The target is a DUF2218 domain-containing protein from Actinomycetes, or possibly one domain of it: MTITSTATVATDRAARYGKQLTSHLGRRSVATWDEAGAHGTLDMSEGAATADLRSTATALVITLTTSADSAATYEDVIGRHLVRFGHRDELVVNWTRSDGTPGTTQVYDADQTHE

The starting design is a 67-residue minibinder: MSLKEILEKIYNELKKEFGDGKIVKIFKEAMKKEKTSEGVAYYFADRQDELSEKEIDAFINIFYKNV

Backbone model:
Amino acid sequence: MTITSTATVATDRAARYGKQLTSHLGRRSVATWDEAGAHGTLDMSEGAATADLRSTATALVITLTTSADSAATYEDVIGRHLVRFGHRDELVVNWTRSDGTPGTTQVYDADQTHE
Amino acid sequence: MSLKEILEKIYNELKKEFGDGKIVKIFKEAMKKEKTSEGVAYYFADRQDELSEKEIDAFINIFYKNV
Repeated sequence: MTITSTATVATDRAARYGKQLTSHLGRRSVATWDEAGAHGTLDMSEGAATADLRSTATALVITLTTSADSAATYEDVIGRHLVRFGHRDELVVNWTRSDGTPGTTQVYDADQTHE
Repeated sequence: MSLKEILEKIYNELKKEFGDGKIVKIFKEAMKKEKTSEGVAYYFADRQDELSEKEIDAFINIFYKNV
């Protein structure tokens, strides 16, 4: 079952984090970032896990489209990288899913090693 | 190309654009302290408040072009 999962990440640096996140994940996935529109895309699994990233003045809005079974995995991939990049801004990522099941939450964990 | 060689290339590109600027000093510190490209990127992210938007944008472009 395909679902959407949305995170609205509060920050006044949304475009910076969107560009940094897509640039970083784009080394292992297909990614775009539109500088003028402050908007990007990720394709992390040949169309089976895609994300849209849009900037507002107050938030980076991320919409993940994937299967219900995969949602937690891809929420974690996006969220743990974002909170690591935004650790000084104390970013928190909370996901809300279209199917009503609880989305995951990512916060920075200094003891965690990232690849 | 080894990680050391990749990072030295990035350092030289940053130095060409910024000379002895703060971005170059921070990158040199990251090269000494970090053992992976991801570690260098995170070291830089932790120091971004010390840098201008131009410096941050240049880092993202130059670094990810090479790694």

The site is mostly helical and rich in positive charge. The target presents Arg13, Arg16, Lys19, Arg27, Arg84 and Arg88, along with polar Gln20 and Ser23, the rings of Tyr17, His24 and Phe85, and acidic Glu35 and Asp89. The binder meets this surface with its third and fourth helices.

All structures and outcomes here are computed predictions, and none has been measured in a lab. Each variant is built on the best design so far and compared with it.

The first variant swaps the binder's aspartate 49 to glutamine and isoleucine 60 to arginine, and it is expected to be a much weaker binder. Asp49, on helix 3, forms a salt bridge with the target's Arg13, while Ile60, on helix 4, rests against the target's Lys19 and Gln20. The variant cannot be placed reliably, so its new contacts are unknown. Losing an acid and adding a positive charge beside a lysine could each be costly. Neither swap is kept.

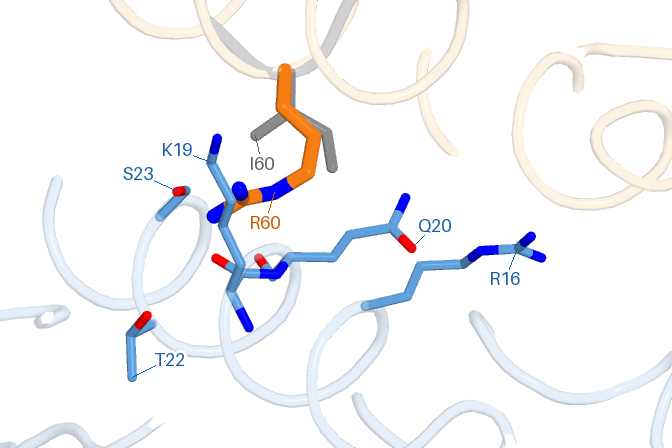
Isoleucine 60 to arginine, overlaid on the earlier pose near target Arg16, Lys19 and Gln20, with the old side chain gray, the new one orange and target residues blue. Each close-up shows one of several predicted models, with close polar atoms joined by dashes; some don't hold up in repeat predictions, and the text doesn't count them.

Swapping aspartate 46 to leucine and isoleucine 56 to glutamate makes the modelled interface deteriorate sharply. In the starting design, Asp46 on helix 3 pairs with the target's Arg84 and hydrogen-bonds to its His87, and Ile56 on helix 4 lies against its Arg16. No dependable pose emerges for the variant. Leucine cannot make aspartate's polar bonds, and glutamate offers less nonpolar surface than isoleucine, so either swap may be responsible.

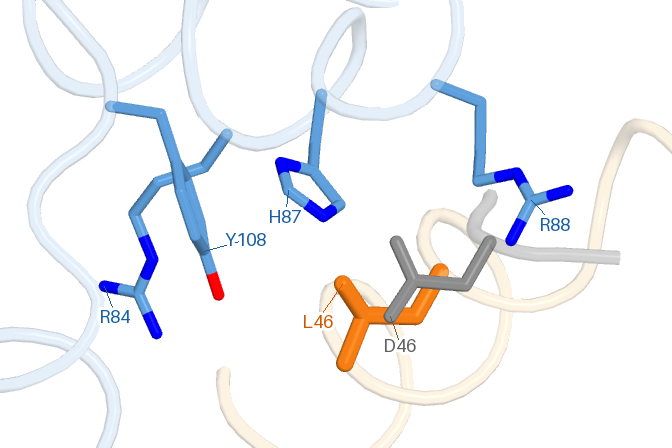
Aspartate 46 to leucine, with target Arg84, His87 and Arg88.

Next come glutamine 48 to tyrosine and tyrosine 64 to serine, a pair predicted to weaken binding greatly. The binder's Gln48, on helix 3, hydrogen-bonds to the target's Gln20. Its Tyr64, on helix 4, spreads across target Ser23, His24 and Arg27 and hydrogen-bonds to that histidine. The variant's placement is uncertain, but serine is probably too small to cover this patch, and a ring at position 48 may fit poorly.

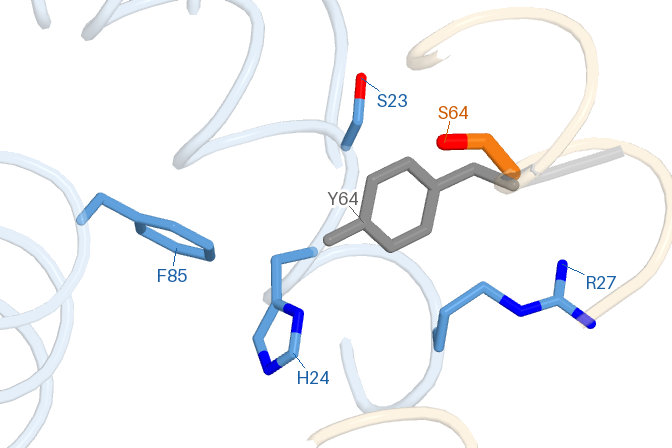
Tyrosine 64 to serine, overlaid on the earlier pose beside target Ser23, His24 and Arg27.

With lysine 16 to glutamate and aspartate 57 to asparagine, the design performs about the same in silico. Binder position 16 is on helix 1 and makes no lasting contact in either form. On helix 4, Asp57 has a salt bridge to the target's Lys19 but also sits near its negatively charged Glu35. Asn57 holds the lysine through a hydrogen bond instead, so lost attraction and relieved repulsion may roughly cancel. Contacts with the target's His114 and Glu115 also drop away. The starting design remains the best so far.

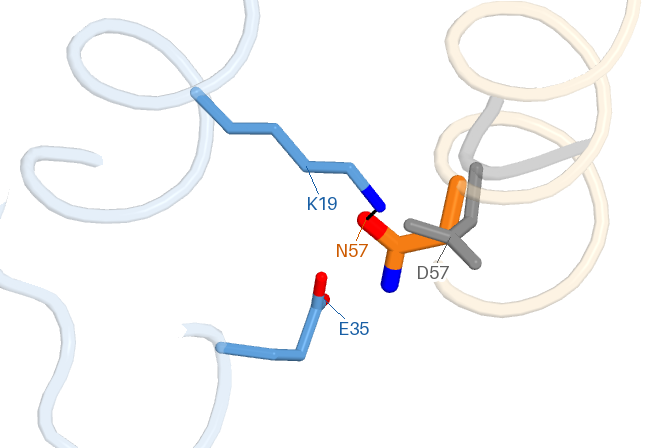
Aspartate 57 to asparagine, with target Lys19 and Glu35.

A variant with glutamate 38 to arginine and aspartate 46 to histidine underperforms in silico by a wide margin. Glu38, on helix 3, originally touches the target's His24 and Glu115, and Asp46 pairs with its Arg84. There is no trustworthy pose from which to read new contacts. Both swaps remove negative charge facing an arginine-rich surface, which is a plausible cause.

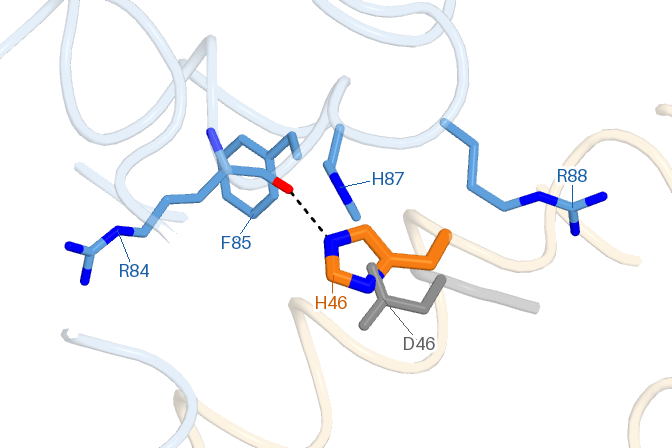
Aspartate 46 to histidine, with target Arg84, Phe85, His87 and Arg88.

When aspartate 57 to asparagine is combined with asparagine 61 to aspartate, the modelled interface improves. These helix 4 neighbours trade roles around the target's Lys19: position 57 goes from salt bridge to hydrogen bond, and position 61 does the reverse. The likely benefit is that the lysine keeps a charged partner while position 57 stops repelling the target's Glu35. Elsewhere, the binder's Gln48 gains a hydrogen bond to target Tyr17, and its Asp49 gains a salt bridge to target Arg88. Both swaps carry forward into the new best design so far.

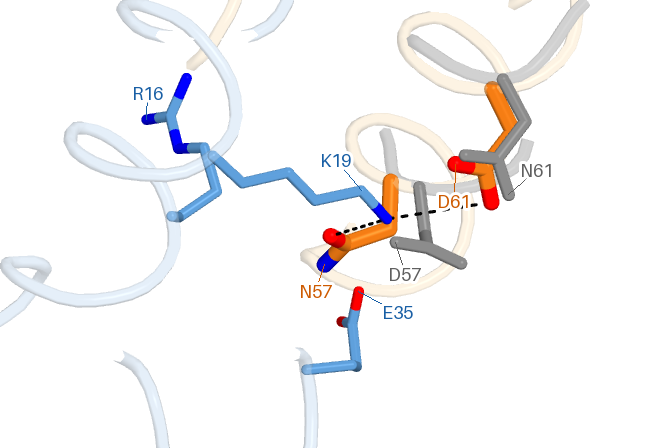
Aspartate 57 to asparagine and asparagine 61 to aspartate, with target Arg16, Lys19 and Glu35.

On that background, tyrosine 42 to serine and tyrosine 64 to leucine make the modelled interaction much weaker. Tyr42, on helix 3, lies against the target's Arg84 and Phe85, while Tyr64 covers the patch around its His24. The variant finds no convincing position on the target. Aromatic rings offer broad faces to arginines and other rings, which neither replacement can match, though the separate cost of each swap is unknown.

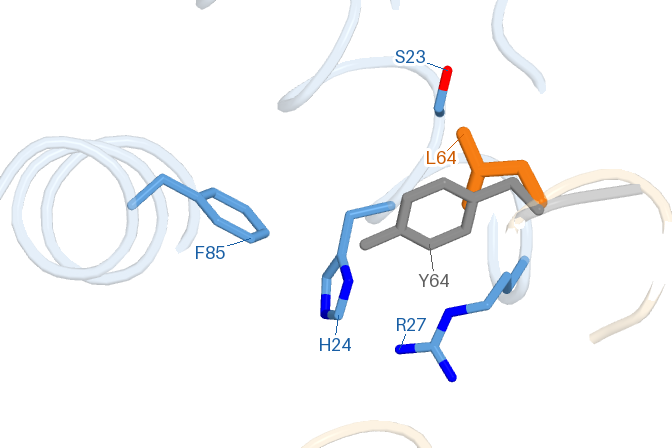
Tyrosine 64 to leucine, overlaid on the earlier pose beside target Ser23, His24 and Arg27.

Glutamine 48 to phenylalanine with aspartate 49 to asparagine is predicted to weaken binding. In the best design so far, Gln48 hydrogen-bonds to the target's Arg16 and Tyr17, whereas Phe48 simply leans on that arginine. Asp49 bridges to the target's Arg13 and Arg88, whereas Asn49 only grazes Arg88. The lost polar bonds seem to outweigh both the removal of a charge near target Asp89 and new packing between binder Asp46 and target His87.

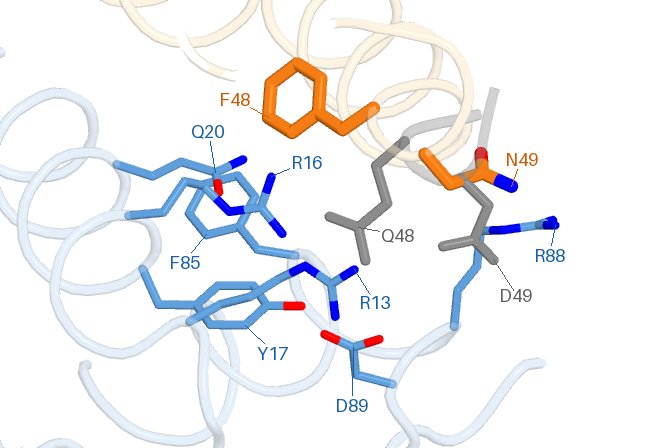
Glutamine 48 to phenylalanine and aspartate 49 to asparagine, with target Arg13, Arg16, Tyr17 and Arg88.

The next variant carries glutamate 17 to lysine and glutamine 48 to glutamate, and it is expected to be a far weaker binder. Binder position 17, on helix 1, has no steady contact before or after. Glu48 exchanges glutamine's hydrogen bonds for salt bridges to the target's Arg13 and Arg16, but the binder's Asp49 loses Arg13 and its Ile56 loses Arg16. The new acid may be drawing these arginines away from their existing partners. Even on a positive surface, an extra salt bridge need not be a gain.

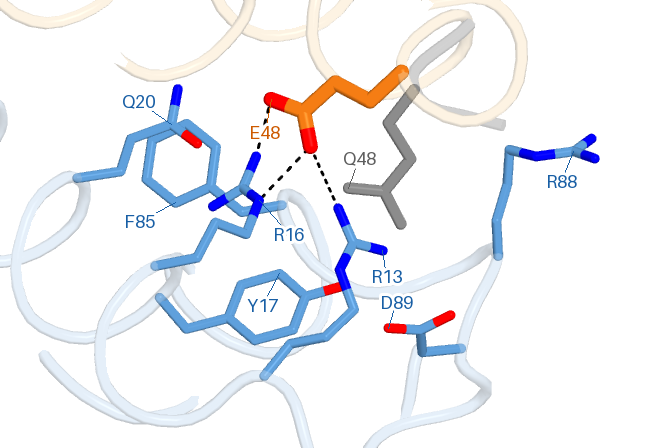
Glutamine 48 to glutamate, with target Arg13, Arg16 and Tyr17.

Pairing glutamine 48 to phenylalanine with asparagine 57 to aspartate makes the modelled interface deteriorate severely. Phe48 gives up the hydrogen bonds and only brushes the target's Arg16 and Gln20. Asp57 turns a hydrogen bond to target Lys19 back into a salt bridge, but the binder's Asp61 now lies near target Glu35, and its Ala45 loses contact with target Phe85. Acids at both 57 and 61 may crowd too much negative charge here, compounding the change at 48.

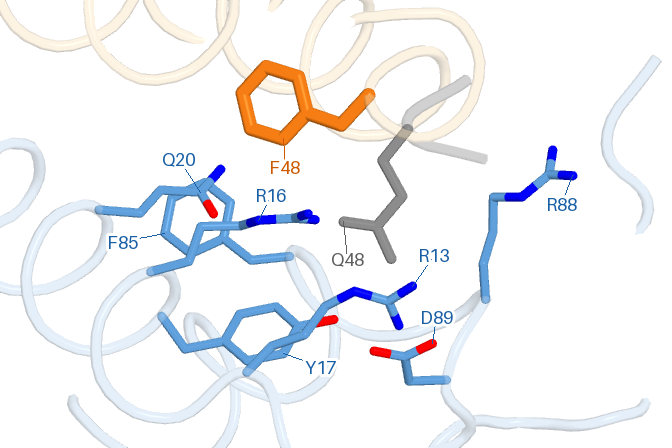
Glutamine 48 to phenylalanine, with target Arg16, Gln20 and Phe85.

Lysine 16 to glutamate together with glutamine 48 to arginine underperforms heavily in silico. The binder's Lys16 has no stable target partner to lose, while Gln48 has its bonds to the target's Arg16 and Tyr17. The new pose is too uncertain to interpret. Repulsion between Arg48 and the nearby target arginines is a reasonable guess.

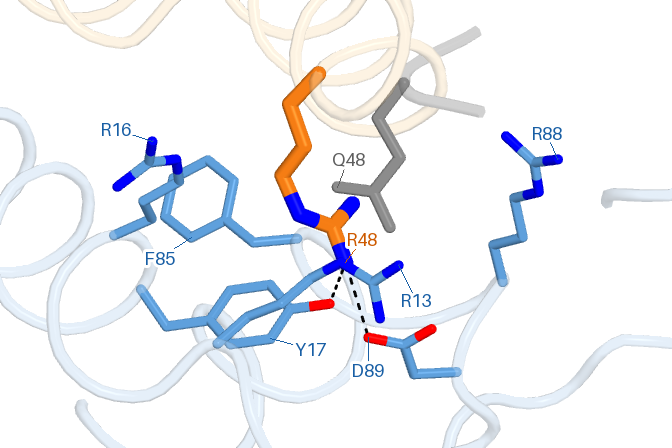
Glutamine 48 to arginine, with target Arg13, Arg16, Tyr17 and Arg88.

With glutamate 38 to aspartate and glutamine 48 to phenylalanine, the modelled interaction gets weaker. In the best design so far, Glu38 touches the target's His24 and forms a salt bridge with its Arg27. The shorter Asp38 keeps only the bridge. Phe48 settles against target Arg16 and Gln20 without glutamine's hydrogen bonds, and the binder's Asp49 loses target Arg88. Either swap could contribute.

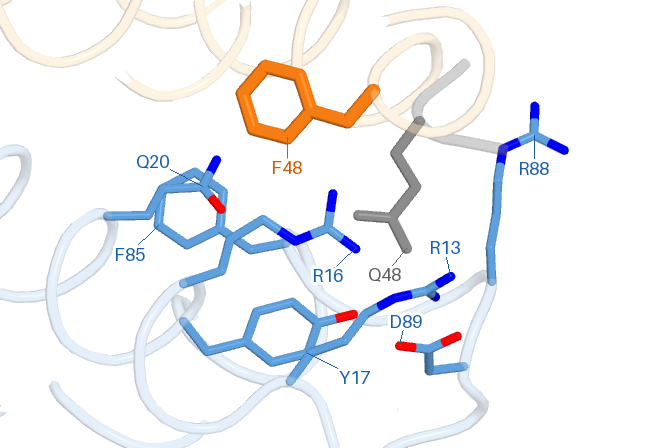
Glutamine 48 to phenylalanine, with target Arg16, Gln20 and Arg88.

Combining glutamine 48 to phenylalanine with isoleucine 60 to leucine is also predicted to weaken binding. Leu60 touches the target's Lys19 and Gln20, as isoleucine does. Phe48 again trades hydrogen bonds for packing against target Arg16 and Gln20, and Asp49 again loses target Arg88. New links from binder Glu38 to target Arg28, and from binder Asp46 to target Arg88 through a backbone hydrogen bond, do not compensate. Every Phe48 variant falls behind, which suggests that glutamine's polar bonds matter, although this swap is never tested alone.

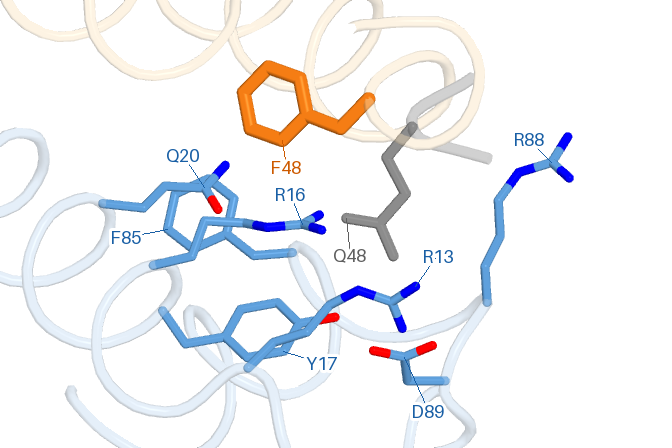
Glutamine 48 to phenylalanine, with target Arg16, Tyr17 and Gln20.

A variant with glutamate 17 to lysine and serine 37 to valine outperforms the best design so far in silico. Ser37, on helix 3, hardly reaches the target's Arg27, whereas Val37 sits against it. Arginine has a nonpolar stretch below its charged tip, which valine's methyl groups are suited to cover. Binder position 17 still makes no lasting contact, so the new packing is the visible explanation, but an indirect effect of Lys17 cannot be excluded. Both swaps carry forward.

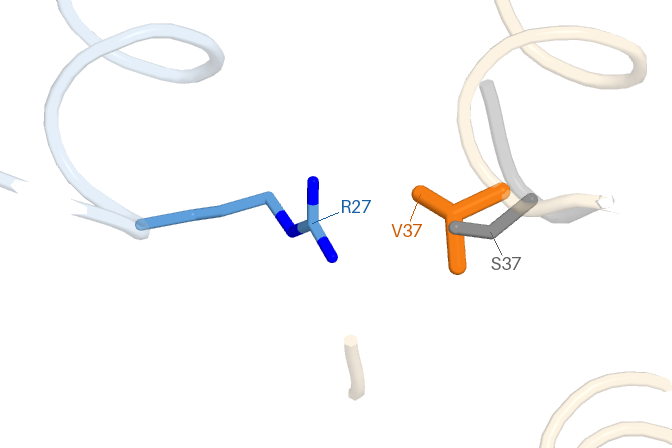
Serine 37 to valine, with target Arg27.

Glutamate 8 to glutamine and aspartate 49 to asparagine give a design that is expected to be a weaker binder. Position 8, on binder helix 1, has no regular target contact either way. Asn49 replaces the salt bridges to target Arg13 and Arg88 with a hydrogen bond to Arg13, while binder Asp46 gains packing against target His87. As in the earlier Asn49 variant, the charge appears to be worth having despite the target's nearby Asp89.

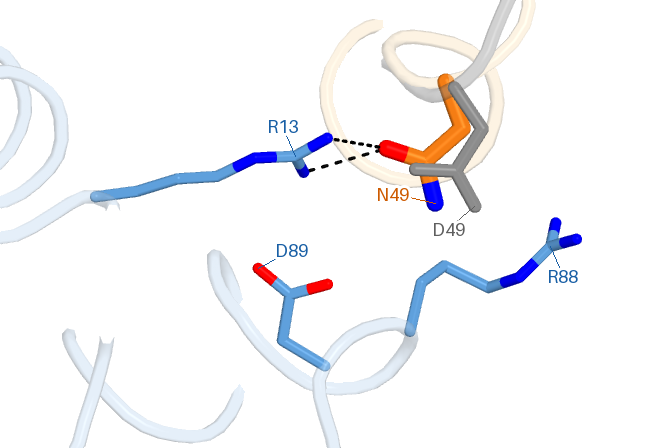
Aspartate 49 to asparagine, with target Arg13, Arg88 and Asp89.

Swapping alanine 45 to glycine and isoleucine 60 to valine makes the modelled interaction far weaker. Ala45 rests its methyl group on the target's Phe85, while Gly45 only skims Phe85 and Arg88 and may also loosen helix 3. Val60 keeps isoleucine's contacts with target Lys19 and Gln20 but no longer reaches Arg16. The binder's Asn57 loses its hydrogen bond to target Lys19, though its Glu38 gains contact with target His24. Both swaps trim a side chain, so looser packing is a likely cause. Neither is kept.

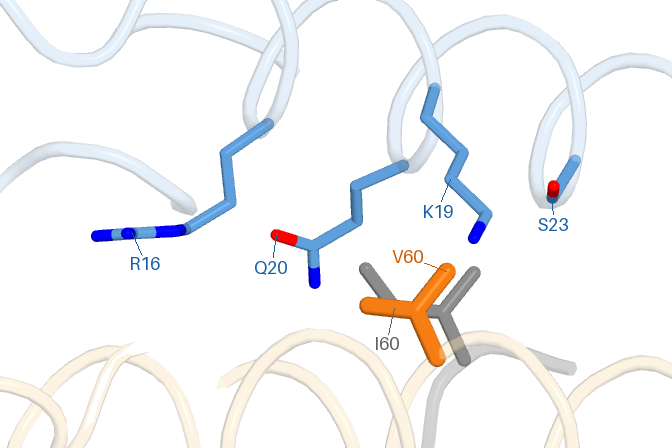
Isoleucine 60 to valine, with target Arg16, Lys19 and Gln20.

The best design overall carries glutamate 17 to lysine, serine 37 to valine, aspartate 57 to asparagine and asparagine 61 to aspartate, and it is expected to be a much stronger binder than the starting design: MSLKEILEKIYNELKKKFGDGKIVKIFKEAMKKEKTVEGVAYYFADRQDELSEKEINAFIDIFYKNV

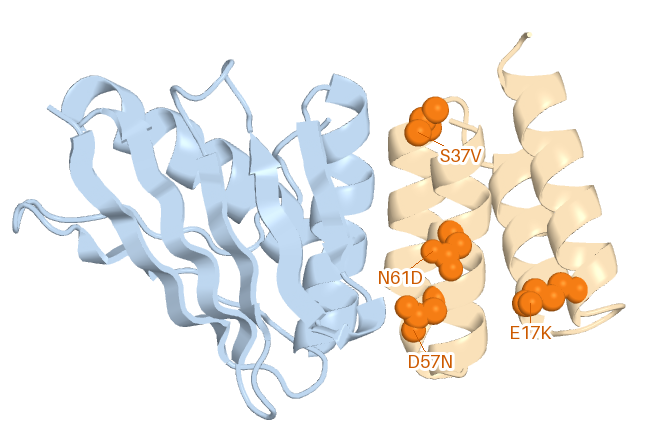
The whole final complex, with the target pale blue, the binder pale orange and the side chains that differ from the start as orange spheres.

For this target, the predictions favor carefully placed acids on helices 3 and 4. The binder's Glu38 pairs with target Arg27, Asp46 with target Arg84, Asp49 with target Arg13 and Arg88, Glu53 with target Arg13 and Arg16, and Asp61 with target Lys19. Neutral amides are favored beside them, with Gln48 bonding to the target's Arg16 and Tyr17, and Asn57 to its Lys19.

They also favor close packing: tyrosines at binder positions 42 and 64, alanine at 45 against the target's Phe85, and branched nonpolar side chains at 37, 56 and 60 along the target's arginine and lysine side chains. Because the swaps come in pairs, these individual preferences are inferences. The predictions argue against new positive charges at 38, 48 or 60, a ring or an acid at 48, acids at both 57 and 61, removing the charge at 46 or 49, and shrinking the side chains that do the packing.